The starting design is a 114-residue nanobody (VHH) modelled against NTF2-related export protein, from Tetrapoda.

Target sequence: MAMAVDFKTYADQACKAAEEFVNIYYETMDKRRRALIRLYLDKATLVWNGNVVTGRDDLNNFFEMLPSSEFQVNMLDCQPVHEQATPSQNTVLVVTSGTVKFDGNRQHYFNQNFLLTAQATPTSTVWKIASDCFRFQDWDNN

Starting design: QVQLVESGGGLVQAGGSLRLSCAASGSISGAYIMGWYRQAPGKQRELVAAINREGKLLYADSVKGRFTLSRDNAKNTVYLQMNSLKPEDTAVYYCNVFSDRDYWGQGTQVTVSS

Backbone model:
């Protein structure tokens, strides 16, 4: 028998999962860059400052091209995506913003959006990135 | 502040070659990533080739084995040698330098006829 869960309880659970994911994501990005690709679906797409990178191999190579980073997330918003938009998939929209330094240089503001999808395993639920949009927010010549 | 000027685009028949050049107005020796992107009509801009500070190269799968990226830090110039060109390589090609900022050139048209 399936129990109904109101939207408030479902959204709270999604936000808790999103906070855990975001902590793992940016720690991995900063300290375990080679493992970052494991957080992405095979056919995931990145839009990096308006430029598209598609597929696990190209994403992995792109991330390894980036210099060493120090991210600081200042804000996080999340919400489950309505089932009418993503039928048959359990998805969560996550929006982060904060600052990043590359190679210890100048601090930049950023905004990042993730569309996460849940994958069930025999023992747990694993969240993976389907779509990722990243943009620097302090560049005058966007 | 760095300005990027692309050159070397043009019209070429399939199977032909072109060499794109991107001259920077300032030093690019401190850049984290340098490379080329392209945008075909109605499509998003996509990565073609990039090189990082350590000299690691990345090529889009669609151009591997046909395109070669190189740089000359003394001339502040980045090159893209494009061989065995196909009609699907037709696009505006943009030079990009990521350093203290993300610098873009104005683009150079490459048209490959069948």
């Amino acid at each position: 028998m399936a129990m109904a869960v109101d939207f408030k309880t479902y959204a709270d659970q999604a936000c808790k999962a999103a906070e855990e994911f975001v902590n793992i994501y940016y720690e991995t990005m900063d300290k375990r860059r080679r493992a970052l690709i494991r957080l992405y679906l095979d056919k995931a797409t990145l839009v990096w400052n308006g430029n598209v990178v598609t597929g696990r191999d190209d994403l992995n190579n792109f991330f390894e091209m980036l210099p060493s980073s120090e991210f600081q997330v200042n804000m996080l918003d999340c919400q489950p995506v309505h089932e009418q938009a993503t039928p048959s998939q359990n998805t969560v929209l996550v929006v982060t913003s904060g600052t990043v330094k590359f190679d210890g240089n100048r601090q930049h503001y950023f905004n990042q959006n993730f569309l996460l999808t849940a994958q069930a395993t025999p023992t747990s639920t694993v969240w993976k990135i389907a779509s990722d949009c990243f943009r620097f927010q302090d560049w005058d010549n966007n | 502040q760095v300005q990027l000027v692309e050159s070397g685009g043009g019209l070429v028949q399939a199977g032909g070659s072109l060499r794109l050049s991107c001259a920077a107005s300032g030093s690019i020796s401190g850049a984290y990533i340098m490379g080329w992107y392209r945008q075909a009509p109605g499509k998003q801009r996509e990565l073609v080739a990039a090189i990082n500070r350590e000299g690691k190269l990345l090529y889009a799968d669609s151009v591997k084995g046909r395109f070669t990226l190189s740089r000359d830090n003394a001339k502040n110039t980045v090159y893209l040698q494009m061989n065995s060109l196909k009609p699907e390589d037709t696009a505006v090609y943009y030079c990009n330098v990521f350093s203290d900022r993300d610098y873009w050139g104005q683009g150079t048209q490459v048209t490959v006829s069948s």

Residues are numbered sequentially along each chain, not by an antibody scheme. All structures and effects here come from comparing computed models of the interface, and none is measured.

The binder sits with CDR2 against a target helix, where its Ala50, Asn52 and Leu58, along with Ile33 of CDR1, surround the target's Met65. Binder Tyr32 lies against the target's Pro67, Phe102 and Asp103, and Phe98 of CDR3 meets the target's Phe102 and Phe136. Framework residues Tyr37, Gln44, Arg45 and Trp104 engage a target strand at Asn51 and Val52. Binder Arg53, Lys56, Asp100 and Arg101 form salt bridges. Each mutant is made from the best design so far, called the parent sequence, and compared with it.

Modelling L58M against the target places it above the parent sequence. In CDR2, Leu58 rests on Asn61 and Met65 of the target helix, and methionine keeps both while also reaching the target's Asp58 and Phe62. Its longer, unbranched chain probably follows the helix surface more closely. The edit is carried forward.

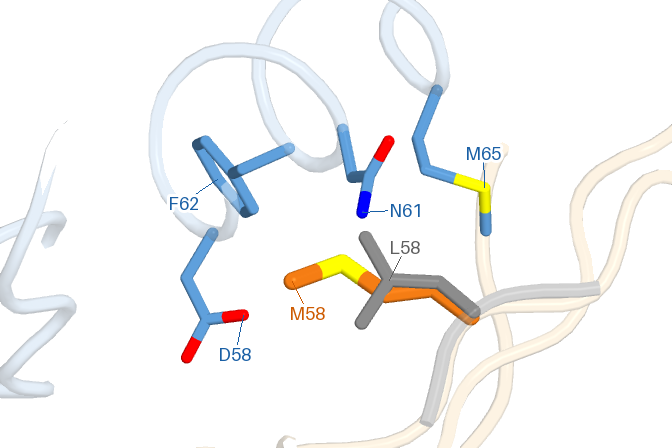
L58M beside target Asp58, Asn61, Phe62 and Met65, with the old side chain in gray, the new one in orange and target residues in blue. Only one of the repeated predictions is pictured each time, with dashes for its possible hydrogen bonds; the text goes by what most predictions agree on, which may be fewer bonds.

When introduced into this binder, L57V is predicted to impair binding. Leu57 of CDR2 only grazes the target's Met65, and valine has no lasting contact. Elsewhere, binder Tyr32 comes off the target's Phe102, although binder Leu47 gains a backbone hydrogen bond to target Val52 and binder Phe98 reaches target Pro67. A short side chain branched next to the backbone may shift how the binder sits. Leu57 stays.

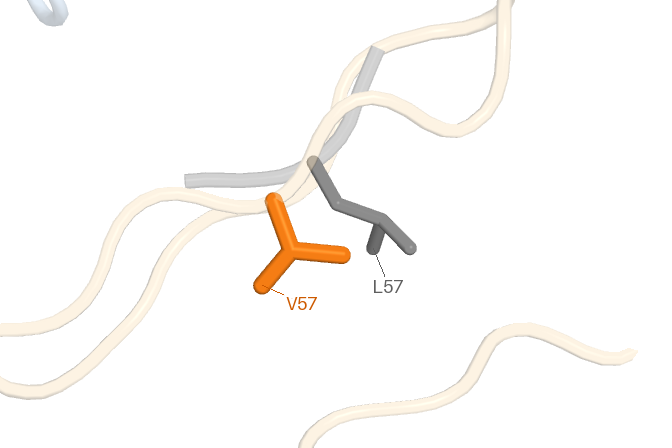
L57V, with no target residue close enough to be drawn.

The mutant Y32Q+Y59P is expected to bind more weakly than the parent sequence. In CDR1, Gln32 keeps the target's Pro67 and hydrogen-bonds to its Asp103, but gives up the tyrosine's contact with Phe102. In CDR2, Pro59 loses a faint contact with target Asp58. Binder Arg53 also loses its salt bridge to Asp103, while binder Phe98 gains Pro67. Either the missing ring or proline's constraint on the backbone could be responsible, and neither edit is kept.

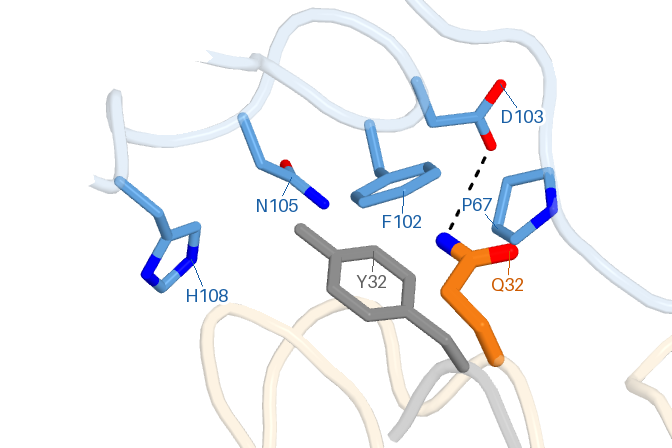
Y32Q with target Pro67, Phe102, Asp103, Asn105 and His108.

Carrying I33W, the binder is predicted to underperform the parent sequence by a wide margin. Ile33 of CDR1 lies against the target's Met65 and Leu66, whereas the tryptophan mutant cannot be placed reliably on the target. The likely reason is that a rigid double ring is too bulky for this space. The edit is dropped.

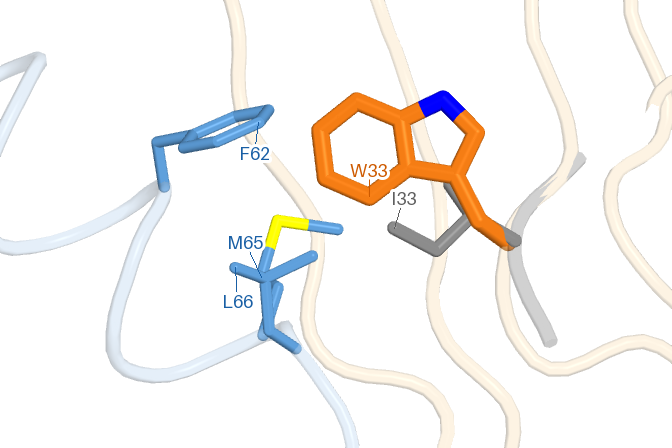
I33W with target Phe62, Met65 and Leu66.

Predicted affinity after I51N+R53G stands far below that of the parent sequence. In CDR2, Ile51 hardly meets the target's Met65, while Arg53 pairs with its Asp103. The model finds no dependable binding arrangement for the mutant. Glycine removes the charge pair, and asparagine makes a position that usually faces the nanobody's core polar, so either could do the damage. Both are discarded.

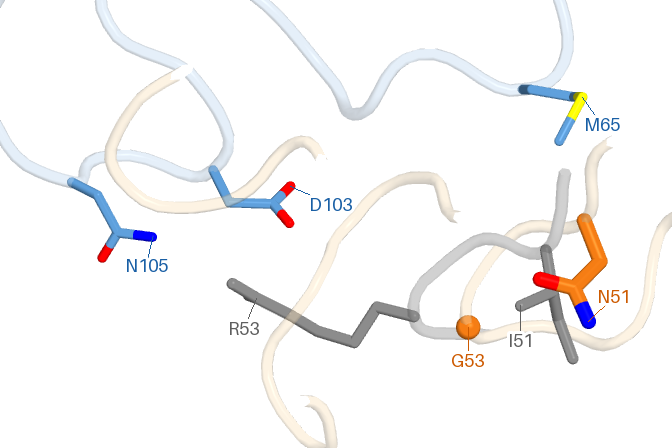
I51N+R53G with target Met65, Asp103 and Asn105.

Modelling I33M puts it ahead of the parent sequence. Methionine keeps the isoleucine's contacts with target Met65 and Leu66 and adds Phe62, and the gain comes despite a lost salt bridge between binder Arg101 and target Asp140. Taken with the tryptophan result, this suggests that the hydrophobic patch rewards reach, provided the side chain is slim and flexible. Met33 joins the parent sequence.

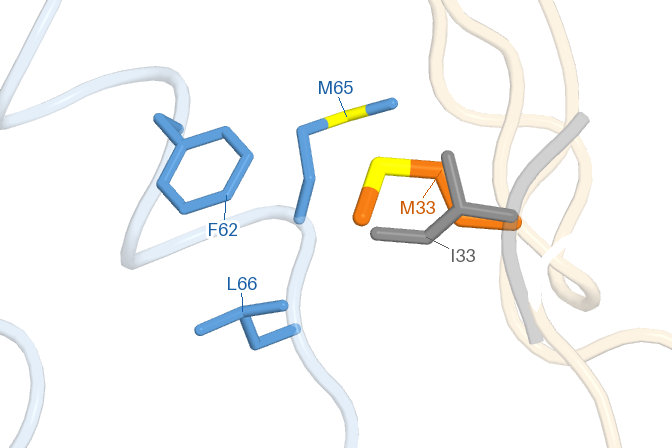
I33M with target Phe62, Met65 and Leu66.

Introducing N52V is predicted to impair binding severely. Asn52 of CDR2 both rests on the target's Met65 and hydrogen-bonds to its backbone, and with valine there is no trustworthy model of the complex. Valine's side chain cannot make that bond, which may be what holds the loop against the helix. Asn52 is retained.

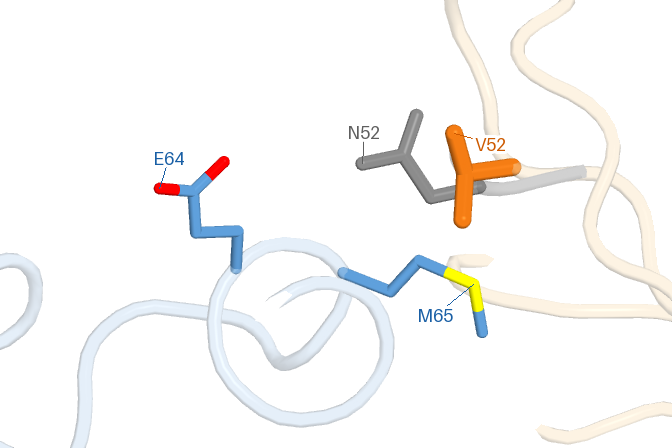
N52V with target Glu64 and Met65.

The D100M mutant is computed to bind more weakly than the parent sequence. In the parent, Asp100 of CDR3 only brushes the target's Arg106, His108 and Trp139. Methionine settles against Arg106, and binder Arg101 gains a hydrogen bond to the backbone of target Asn142. These added contacts do not explain the loss, though a negative charge may simply suit the neighborhood of Arg106 better. The edit is not kept.

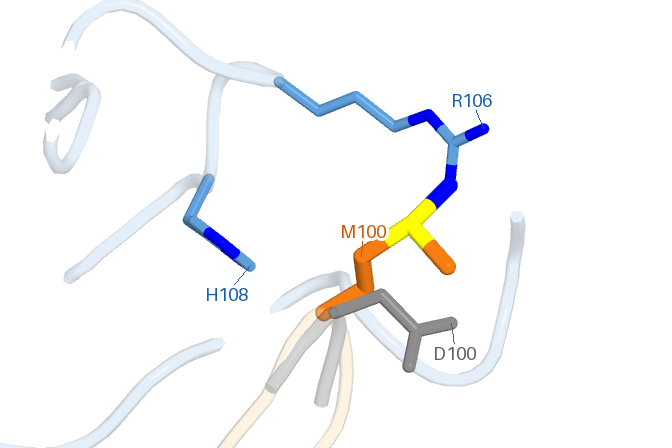
D100M with target Arg106 and His108.

With F98W, the binder is expected to outperform the parent sequence. Phe98 of CDR3 lies among the target's Phe102, Phe136 and Trp139. Tryptophan keeps all three and extends to Leu66 and Pro67, while binder Asp61 gains a backbone hydrogen bond with target Asp58. The larger ring appears to bridge the target's aromatic cluster and the loop that follows its helix. Trp98 is carried forward.

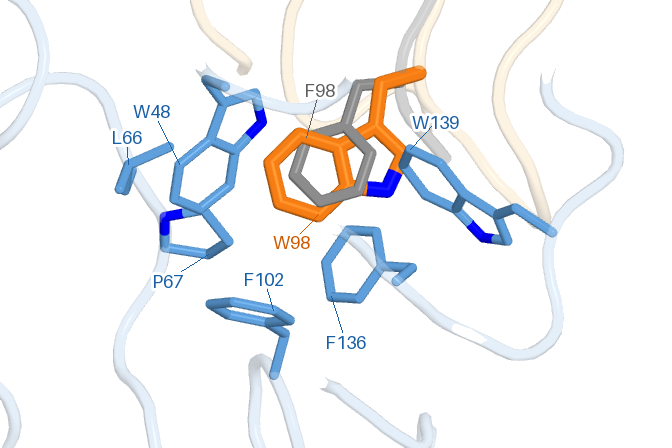
F98W with target Trp48, Leu66, Pro67, Phe102, Phe136 and Trp139.

Computed affinity after N52R falls far below that of the parent sequence. Arginine still touches the target's Met65, but hydrogen-bonds to the backbone of Glu64 in place of Met65. Binder Met33 also loses the target's Phe62 and Leu66. A hydrogen bond alone is evidently not enough, and the long side chain may push the neighboring hydrophobic contacts apart. The parent keeps Asn52.

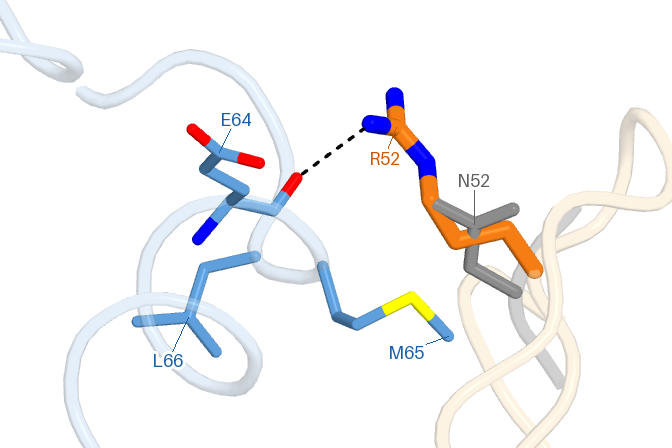
N52R with target Glu64, Met65 and Leu66.

Modelling Y32H places it about level with the parent sequence. Tyr32 now touches the target's Pro67, Phe102 and Arg106, and histidine holds the first two. A smaller flat ring seems sufficient, with the Arg106 contact adding little. With no clear gain, Tyr32 stays.

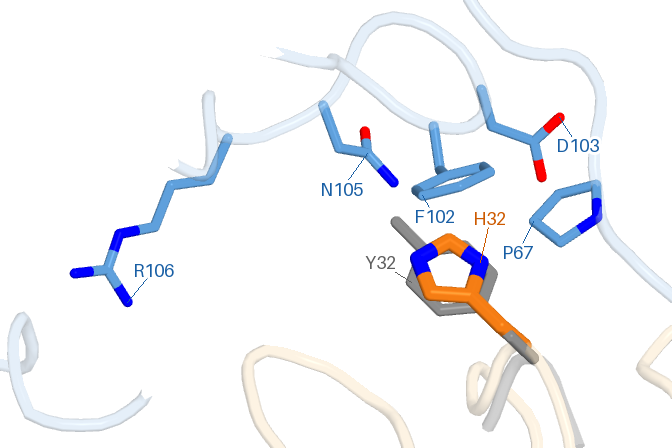
Y32H with target Pro67, Phe102, Asp103, Asn105 and Arg106.

In this binder, K56R has essentially no predicted effect on binding. In the parent, Lys56 of CDR2 leans on the target's Met65. Arginine does too, and it also contacts Glu64 and forms a salt bridge with it. A charge pair at the edge of an interface competes with water, which may be why it earns nothing here. Lys56 is retained.

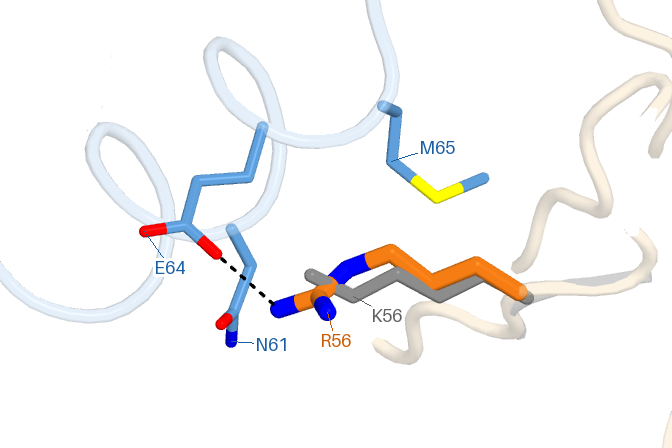
K56R with target Asn61, Glu64 and Met65.

The L57W mutant is expected to bind about as strongly as the parent sequence. Like leucine, tryptophan only skims the target's Met65. The side chain probably points mostly away from the target, so its extra bulk neither clashes nor helps. The parent is unchanged.

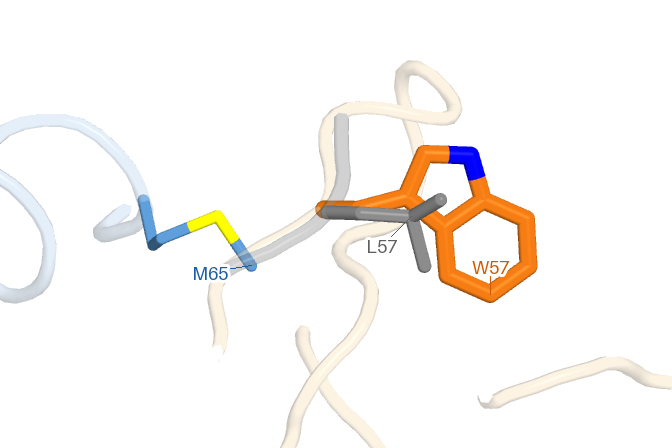
L57W with target Met65.

Carrying Y32W, the binder is predicted to underperform the parent sequence. Tryptophan keeps the target's Pro67 and touches Asn105, but leaves Phe102 and Arg106. Histidine gives up Arg106 without penalty, so the loss of Phe102 is the likelier cause, perhaps because a double ring cannot sit where a single one does. The edit is dropped.

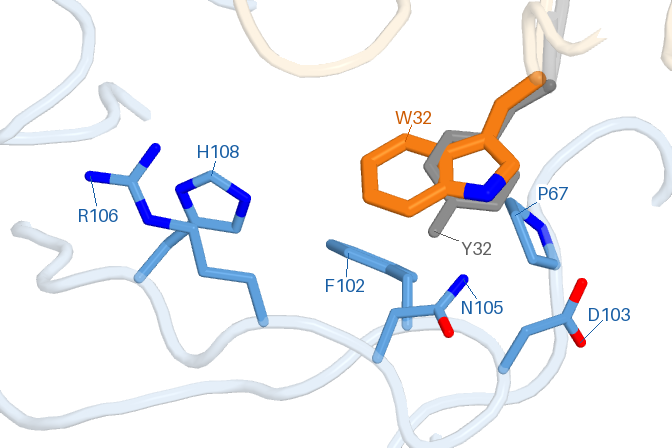
Y32W with target Pro67, Phe102, Asp103, Asn105, Arg106 and His108.

Predicted affinity after Y59L+D102Q stands below that of the parent sequence. Binder Leu59 is as marginal to the target's Asp58 as the tyrosine is, and Gln102 of CDR3 rests on target Trp139 just as the aspartate does. Binder Trp98 even gains the target's Trp48. The contacts do not account for the decline, and it cannot be assigned to one edit. Neither is kept.

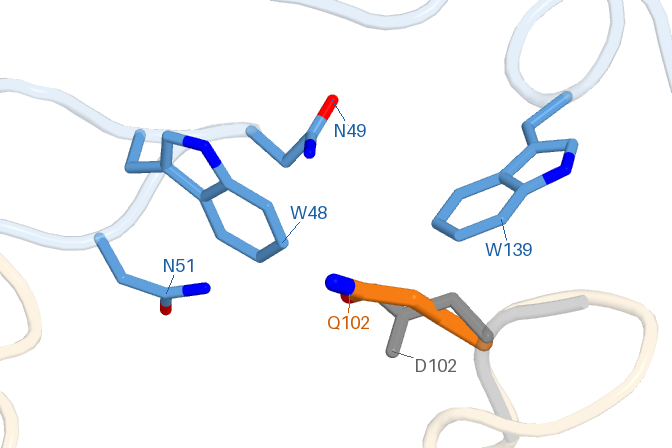
D102Q with target Trp48, Asn49, Asn51 and Trp139.

Modelling N52T places it below the parent sequence. Threonine stays against the target's Met65 but makes no hydrogen bond to its backbone, and binder Met33 slips off target Phe62. The hydroxyl presumably falls short of where the amide reaches. Valine, arginine and threonine all fare worse than asparagine, which suggests that this position needs both its length and its hydrogen bond. Asn52 stays.

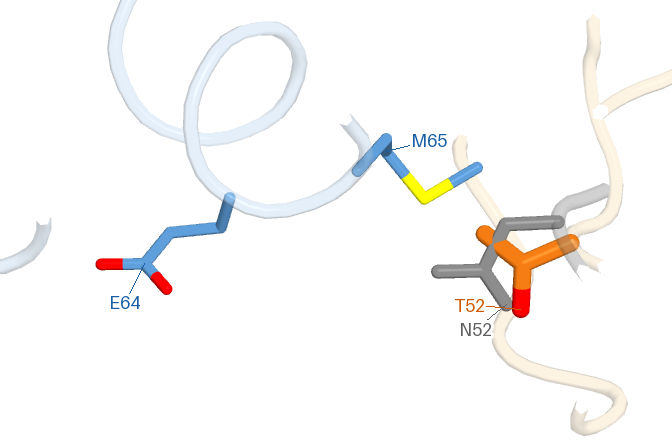
N52T with target Glu64 and Met65.

Introducing L57M leaves predicted binding about the same. Methionine has the same glancing contact with the target's Met65, and binder Met58 loses target Asp58 at no evident cost. Leucine, tryptophan and methionine are thus interchangeable here, so valine's penalty plausibly comes from its shortness or branching. Leu57 is retained.

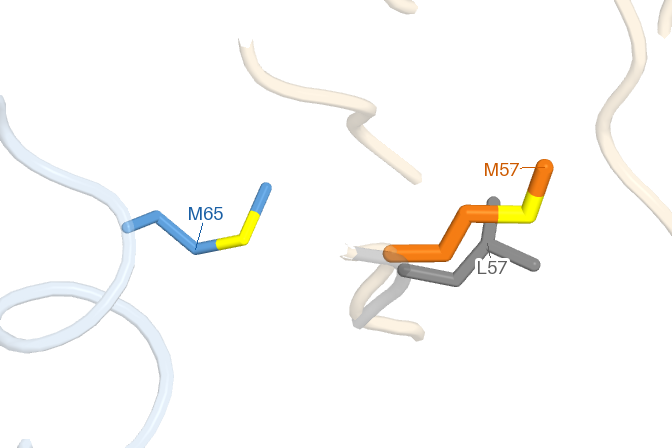
L57M with target Met65.

The mutant A50I+Y59G is computed to bind more strongly than the parent sequence. In the parent, Ala50 of CDR2 scarcely reaches the target's Met65, whereas isoleucine presses against both Met65 and Phe62. Framework Leu47 of the binder also gains Phe62. Gly59, like the tyrosine, has only a faint contact with target Asp58. The new contacts suggest that a gap beside the helix is filled, but neither edit is tested alone, so the gain belongs to the pair. Both are carried forward.

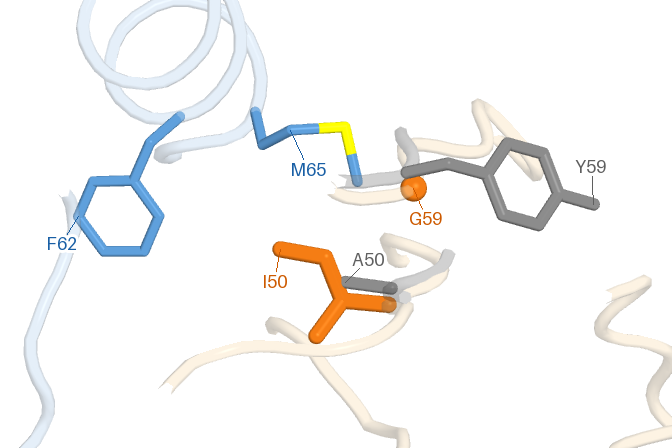
A50I+Y59G with target Phe62 and Met65.

The best design overall is I33M+A50I+L58M+Y59G+F98W. It is predicted to bind far better than the starting design, and its interface is modelled with confidence.

Final design: QVQLVESGGGLVQAGGSLRLSCAASGSISGAYMMGWYRQAPGKQRELVAIINREGKLMGADSVKGRFTLSRDNAKNTVYLQMNSLKPEDTAVYYCNVWSDRDYWGQGTQVTVSS

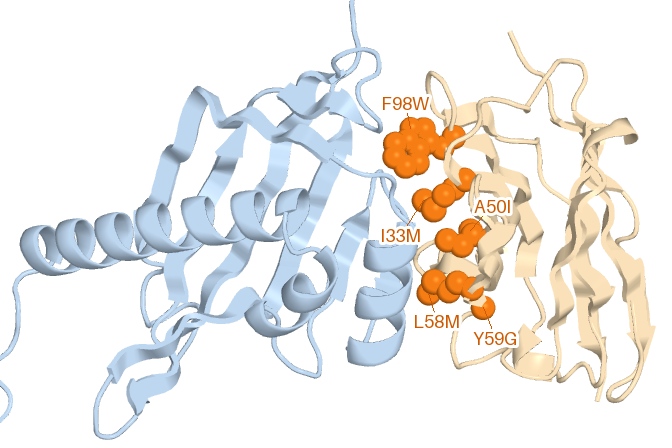
The whole final complex, with the target in pale blue, the binder in pale orange and the side chains that differ from the start as orange spheres.

The predictions favor a binder that covers the target's helical Phe62 and Met65 with well-fitted hydrophobic side chains: flexible methionines at binder positions 33 and 58 and, in combination with Gly59, isoleucine at 50. They favor tryptophan at binder position 98, spanning the target's Leu66, Pro67, Phe102 and Phe136, and a single ring, tyrosine or histidine, at 32 against Pro67 and Phe102. Binder position 52 does best as asparagine, hydrogen-bonded to the backbone of target Met65. The final model also retains the salt bridge from binder Arg53 to target Asp103 and the framework contacts with the target's Asn51 and Val52, though their worth is not tested separately.

The predictions disfavor tryptophan at binder positions 32 and 33, valine at 57, methionine at 100 and every replacement tried for Asn52. The pairs Y32Q+Y59P, I51N+R53G and Y59L+D102Q also lose ground, with the responsible edit unknown. Arginine at 56 and larger side chains at 57 bring no predicted benefit, so the models favor a closer fit on the target's hydrophobic patch over additions at its rim.